Side-chain swaps in a nanobody against a MoaD/ThiS family protein

The target is a MoaD/ThiS family protein from Heimdallarchaeum: MNIKEYAALQILFHPSIPISQKKMEKRVKKGLTIGQALIETLKENEEAFNYLVKNEKIRPGFLILNNKIELKTTGKLESKIEGDLTIRIIPISHGG

The starting nanobody, numbered sequentially along its chain: EVQLVESGGGLVQAGGSLRLSCVASGIAVEDLFIAWYRQPPGNERDWVATILGKYLLYADSVKGRFTVSRDNAKNTLYLQMNSLEPEDTATYYCWDDFNDIWGQGTLVTVSS

In silico complex, binder last:
């Protein structure tokens, strides 16, 4: 596979998320949406996938950040991956 | 250059209260992804609390006792610590997640 057709996707989990692996990294094909690449990467960790994903989407109650931009509320999960990126997943409190 | 400086640590009796400050320079505090961590003597750093925009997150061990806040005019974050226990003894650090910048820490000692 040609490395310039791929980008490094890093996922950092906030410490409050009860997942023993606090980060993941995967080379993902450019042209996938950020949402697609997140789901594909999370599938590689069953604990993370079961906690964070339902029906091929990130569950409600989590922020998905690329730098300072929240990707769910800005519609940017549908954006194509064009280079390396780091995504932070942070739980929003649901009642304390 | 982003810098973080903690202060306000000291010796306090169990059951007491203490407020720590983290003064930021080089960046507006409202734009930070800031966490408080603590390092008990001889142990690794443990996450305590996070402030990210309007979201406030706390470790289970401190919920209901500690409160984070910020004062944008002073470019300062606060950690209000109430009902302190000897296990809260640690060096407390603030951390800017986005820039990977740590303060130098402030020591809190809780005596029984």
């Amino acid at each position: 596979m040609n490395i310039k057709e791929y980008a490094a996707l890093q996922i950092l989990f906030h410490p409050s998320i009860p997942i023993s692996q606090k980060k993941m990294e995967k080379r993902v094909k450019k042209g996938l949406t950020i949402g697609q690449a997140l789901i594909e990467t999370l599938k590689e960790n069953e604990e993370a996938f079961n906690y964070l994903v339902k029906n091929e989407k990130i569950r409600p109650g989590f922020l998905i950040l690329n730098n300072k931009i929240e990707l769910k509320t800005t519609g940017k999960l549908e954006s194509k991956i064009e280079g390396d990126l780091t995504i932070r997943i942070i739980p929003i409190s649901h009642g304390g | 250059e982003v810098q973080l400086v903690e202060s306000g640590g000291g010796l306090v009796q169990a059951g007491g209260s203490l407020r720590l400050s983290c003064v930021a320079s080089g960046i507006a505090v409202e734009d930070l992804f800031i966490a408080w961590y603590r390092q008990p003597p001889g142990n690794e750093r443990d996450w305590v609390a996070t402030i990210l925009g309007k979201y406030l997150l706390y470790a289970d061990s401190v919920k209901g006792r500690f409160t984070v806040s910020r004062d944008n005019a002073k470019n300062t974050l606060y950690l209000q610590m109430n009902s302190l226990e000897p296990e809260d003894t640690a060096t407390y650090y603030c951390w800017d997640d986005f820039n990977d910048i740590w303060g130098q820490g402030t020591l809190v000692t809780v005596s029984s």

All structures and binding changes here are computed predictions, not measurements.

With F to D at position 33 and T to N at position 50, the nanobody is expected to bind far less tightly. In CDR1, F33 rests against target H14, R88 and I90, while T50 in CDR2 hydrogen-bonds to H14. The candidate has no reliable pose, perhaps because a charge replaces a nonpolar ring.

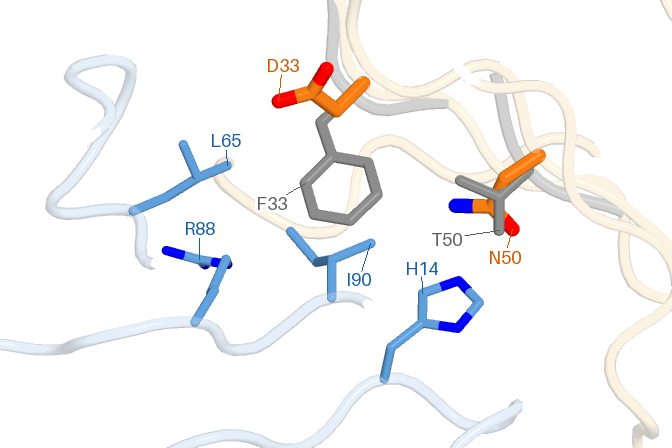
Swaps F33D and T50N, overlaid on the earlier pose near H14, R88 and I90, with old side chains gray, new ones orange and target residues blue. Each close-up shows one of several predicted models, with close polar atoms joined by dashes; the discussion ignores those that don't recur across predictions.

Next come L to I at position 52, Y to F at 55 and L to F at 57, with a strongly unfavorable predicted effect. The original CDR2 side chains meet target L65, the L63/I92 pair and H14, respectively. All the replacements are hydrophobic, yet no dependable pose emerges, so shape may matter too.

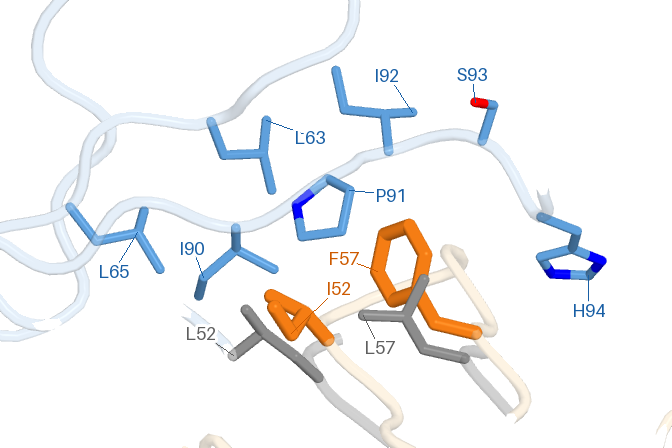
Swaps L57F and L52I near target L63, L65, I90 and P91.

A candidate with L to D at position 52, Y to R at 55, L to D at 57 and F to H at 98 is predicted to bind far more weakly than the best design so far. Its placement is uncertain. Three charges beside a largely oily surface are probably costly, and CDR3 also gives up the phenyl ring lying against target N67, K68 and R88.

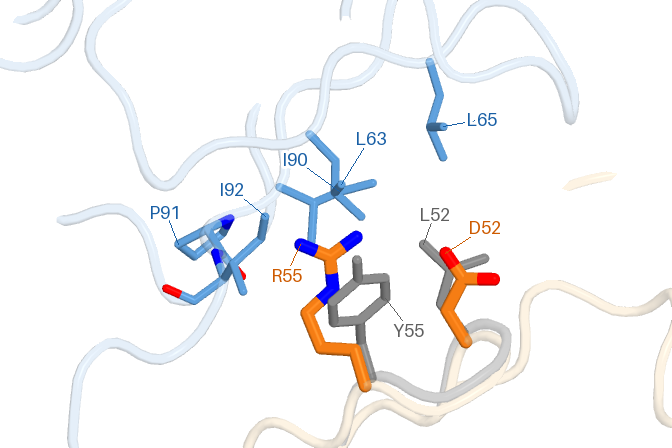
Swaps L52D and Y55R, overlaid on the earlier pose near target L63, L65 and I92.

Swapping Y to H at position 55 and D to Y at 97 is predicted to reduce affinity sharply. The binder's D97 forms a salt bridge with target R88, which uncharged tyrosine cannot reproduce. That is a plausible cause, though the pose is unresolved and position 55 changes too.

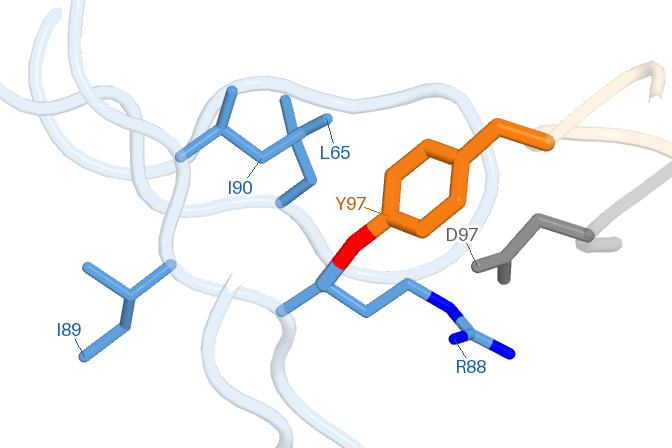
Swap D97Y near target R88 and I90.

For I to V at position 27 and F to S at 98, predicted binding is far down, with no trustworthy pose. The binder's I27 only grazes target K68, whereas F98 covers N67, K68 and R88, so shrinking the ring to serine is the likelier problem.

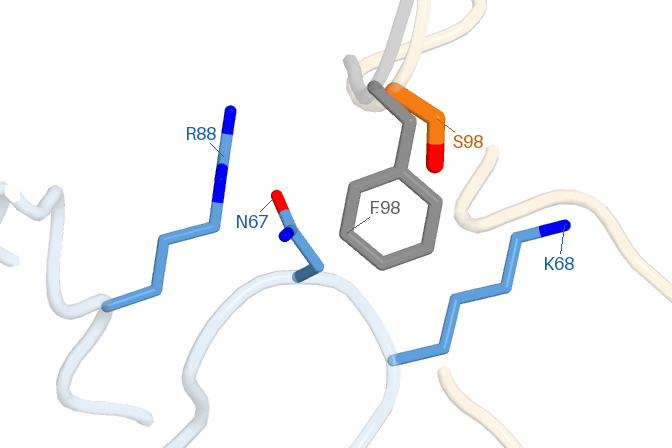
Swap F98S, overlaid on the earlier pose near target N67, K68 and R88.

With L to I at position 52 and Y to N at 55, the nanobody is expected to bind about as tightly. I52 only brushes target L65 and I90. N55 leaves L63 but stays against I92 and hydrogen-bonds to the backbone of P91 and S93, which the binder's L57 now also touches. Gains seem to offset losses, and the starting design stays.

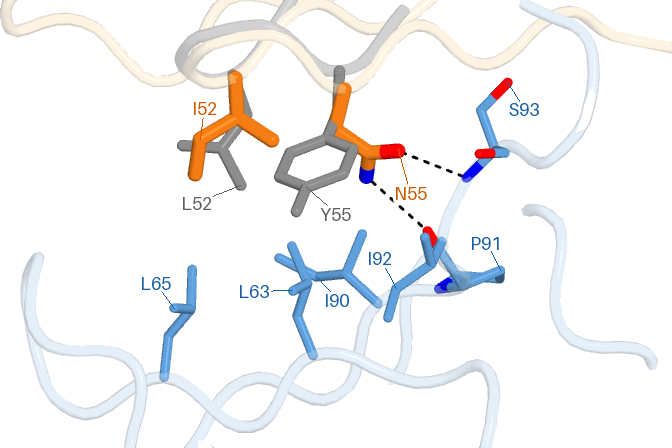
Swaps Y55N and L52I near target L63, L65, P91, I92 and S93.

Changing L to M at position 52 and L to Y at 57 has a strongly unfavorable predicted effect. The leucines touch target L65 and H14, but the candidate cannot be placed reliably. This second aromatic at 57 hints at limited room there.

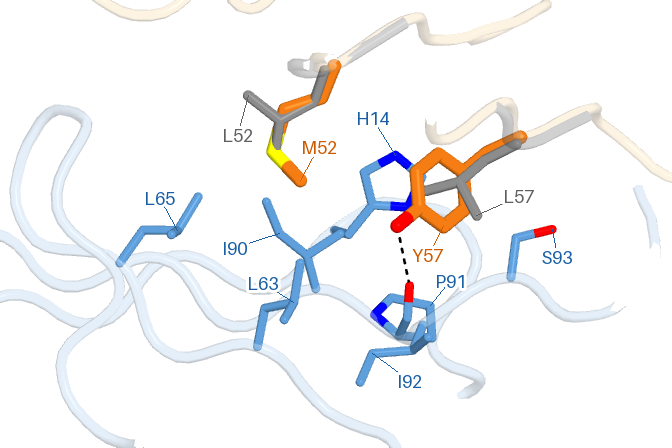
Swaps L57Y and L52M near target H14, L65 and P91.

With G to R at position 53 and N to S at 99, the candidate is predicted to bind tighter than the best design so far, and replaces it. Glycine makes no lasting contact, but the long arginine hydrogen-bonds to the backbone of target K68. Position 99 has no steady contact either way. Elsewhere, binder D97 gains a backbone hydrogen bond with R88 and F98 shifts from N67 to L65, while D31 loses its bond to K68 and L52 loosens from L65.

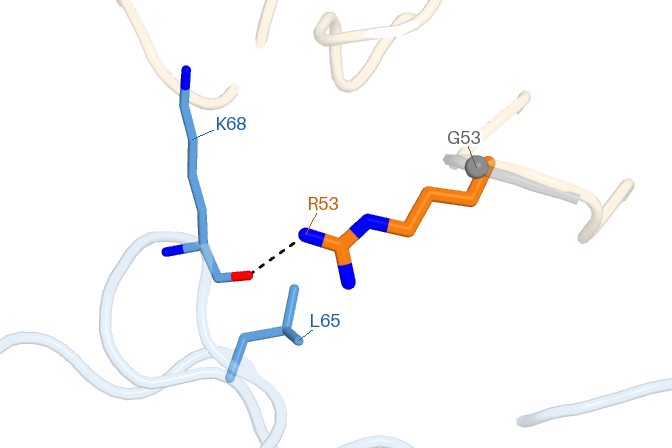
Swap G53R near target L65 and K68.

Swapping A to G at position 28, R to G at 53 and S to T at 99 is classed as affinity-reducing in the prediction. The arginine's bond to target K68 disappears, and binder D31 and F98 resume their earlier contacts. Neither 28 nor 99 steadily touches the target, which suggests, without proving, that R53 matters.

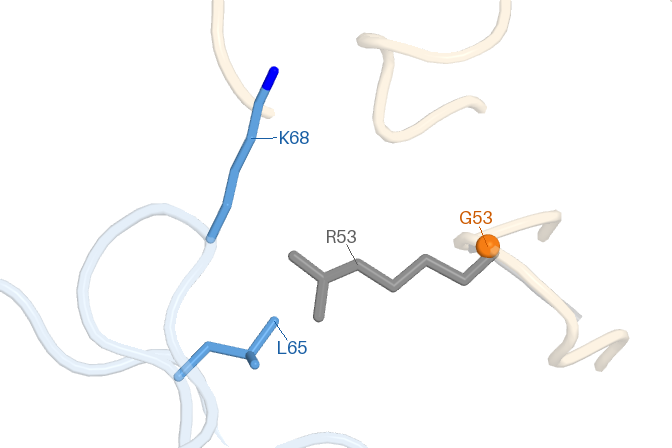
Swap R53G near target L65 and K68.

For L to F at position 52 and D to V at 97, computed binding is far down. F52 sits more fully against target L63 and L65 than leucine does. Valine still touches R88 but loses the salt bridge and backbone hydrogen bond, and binder F33 leaves R88 too. Extra hydrophobic contact apparently cannot repay these losses.

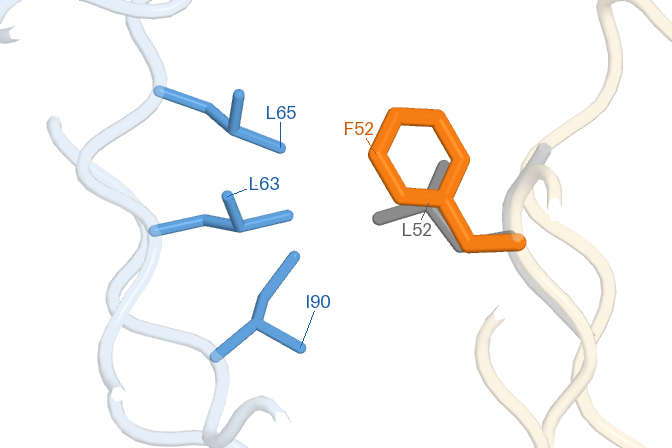
Swap L52F near target L63, L65 and I90.

With F to R at position 33 and F to I at 98, the nanobody is expected to bind far less tightly. Both rings flank target R88, and without them no convincing pose appears. Arginine at 33 might repel R88 and would be a poor partner for nonpolar I90.

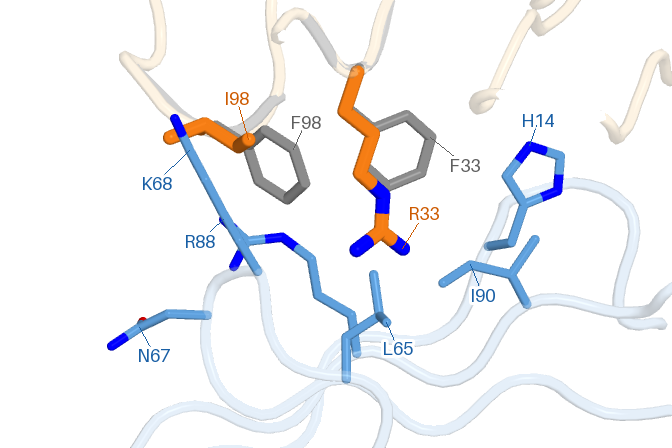
Swaps F33R and F98I, overlaid on the earlier pose near target K68, R88 and I90.

Changing D to E at position 31, F to M at 33 and L to I at 57 has a favorable predicted effect, giving a new best design so far. E31 makes a backbone hydrogen bond with target K68, which D31 only skims. M33 keeps I90 but lets go of H14 and R88, and I57 retains the leucine's contacts with H14 and P91. Each swap preserves charge or hydrophobicity, and none can be credited alone.

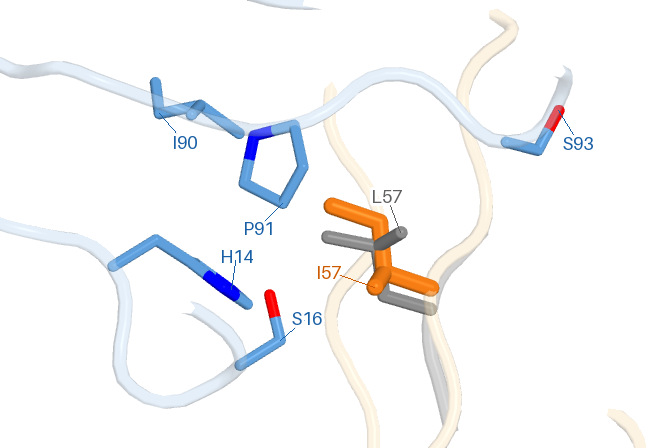
Swap L57I near target H14 and P91.

A candidate with L to S at position 52, Y to T at 55 and F to Y at 98 is predicted to bind far more weakly than the best design so far. Its pose is undetermined. Small polar residues probably cover target L63 and I92 poorly, and Y98 adds a hydroxyl to the ring beside L65, K68 and R88.

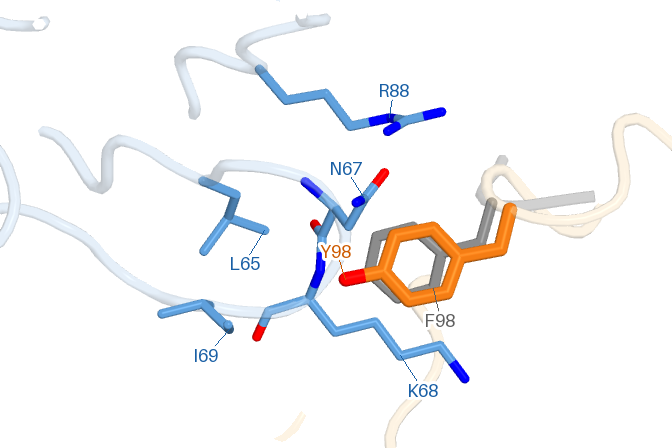
Swap F98Y, overlaid on the earlier pose near target L65, K68 and R88.

Swapping R to W at position 53 and D to Y at 97 is predicted to reduce affinity greatly. Tryptophan trades the hydrogen bond to target K68 for contact with L63 and L65. Tyrosine abandons R88 for H14, and binder F98 also leaves R88, touching N67 instead. The rings find surfaces to lie on, but seemingly cannot replace two polar anchors.

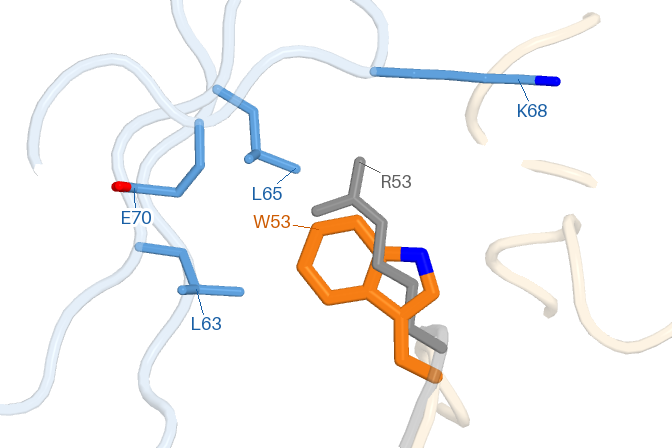
Swap R53W near target L63, L65, K68 and E70.

For T to M at position 50 and F to H at 98, predicted binding is far down, and the placement is unreliable. Methionine lacks the hydroxyl that threonine can offer target H14, and histidine is a more polar neighbor for L65. Either could contribute.

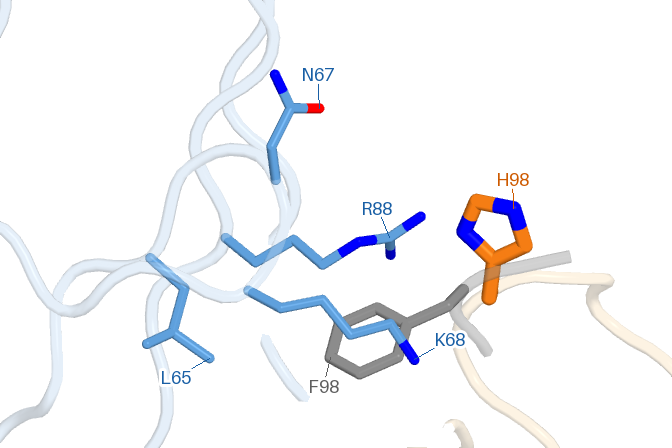
Swap F98H near target L65, K68 and R88.

With I to L at position 27, A to P at 28, L to I at 52 and D to N at 100, the nanobody is expected to bind more tightly, so these swaps carry forward. I52 settles against target L63, which leucine only brushes, while binder I57 loses P91. Position 27 still just grazes K68, and 28 and 100 make no steady contact. Proline may stiffen CDR1, but the contacts do not clearly explain the gain.

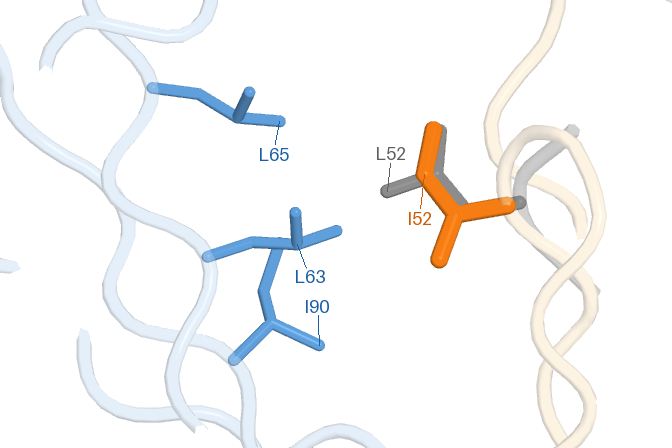
Swap L52I near target L63, L65 and I90.

Changing E to Q at position 31, M to L at 33, Y to W at 55 and F to L at 98 has an unfavorable predicted effect. Q31 hydrogen-bonds to target K68, which E31 by now only skims, and L33 and W55 keep their predecessors' partners. L98 retains R88 but exchanges L65 and K68 for N67, possibly the costly step.

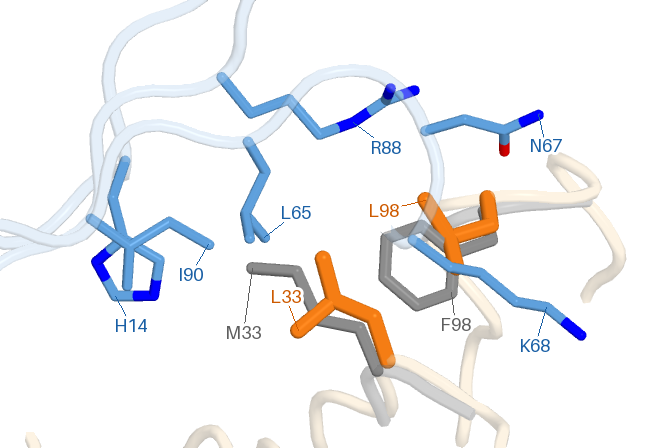
Swaps F98L and M33L near target L65, N67, K68, R88 and I90.

The best design overall carries I27L, A28P, D31E, F33M, L52I, G53R, L57I, N99S and D100N. It has a confidently modelled interface and is predicted to bind far better than the start.

Final sequence: EVQLVESGGGLVQAGGSLRLSCVASGLPVEELMIAWYRQPPGNERDWVATIIRKYLIYADSVKGRFTVSRDNAKNTLYLQMNSLEPEDTATYYCWDDFSNIWGQGTLVTVSS

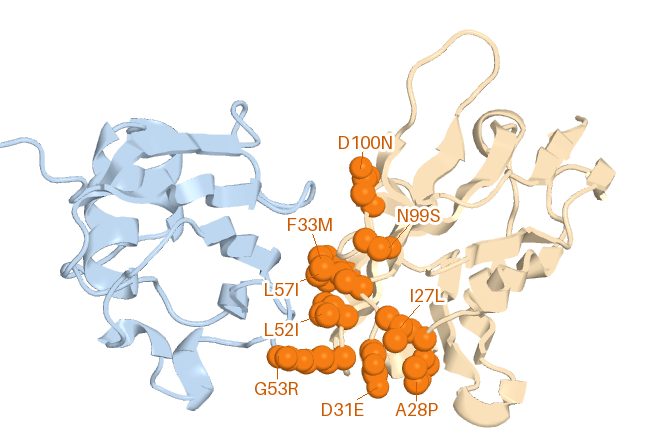
The final complex, with the target pale blue, the binder pale orange and changed side chains as orange spheres.

The predictions favor polar anchors around a hydrophobic patch. Binder D97 pairs with target R88, and R53 bonds to the K68 backbone and, in the final model, forms a salt bridge with E70. T50 hydrogen-bonds to H14, while framework W47 covers H14, P15 and S16.

Among the nonpolar contacts, the predictions favor methionine at 33 against target I90, isoleucine at 52 against L63, isoleucine at 57 against H14, and phenylalanine at 98 across L65, K68 and R88. Y55 covers L63 and I92, though asparagine is tolerated there alongside I52.

They disfavor charges at 33, 52, 55 or 57, aromatics at 57, and replacing T50, R53, D97 or F98. Since every candidate combines swaps, these are recurring patterns rather than isolated effects.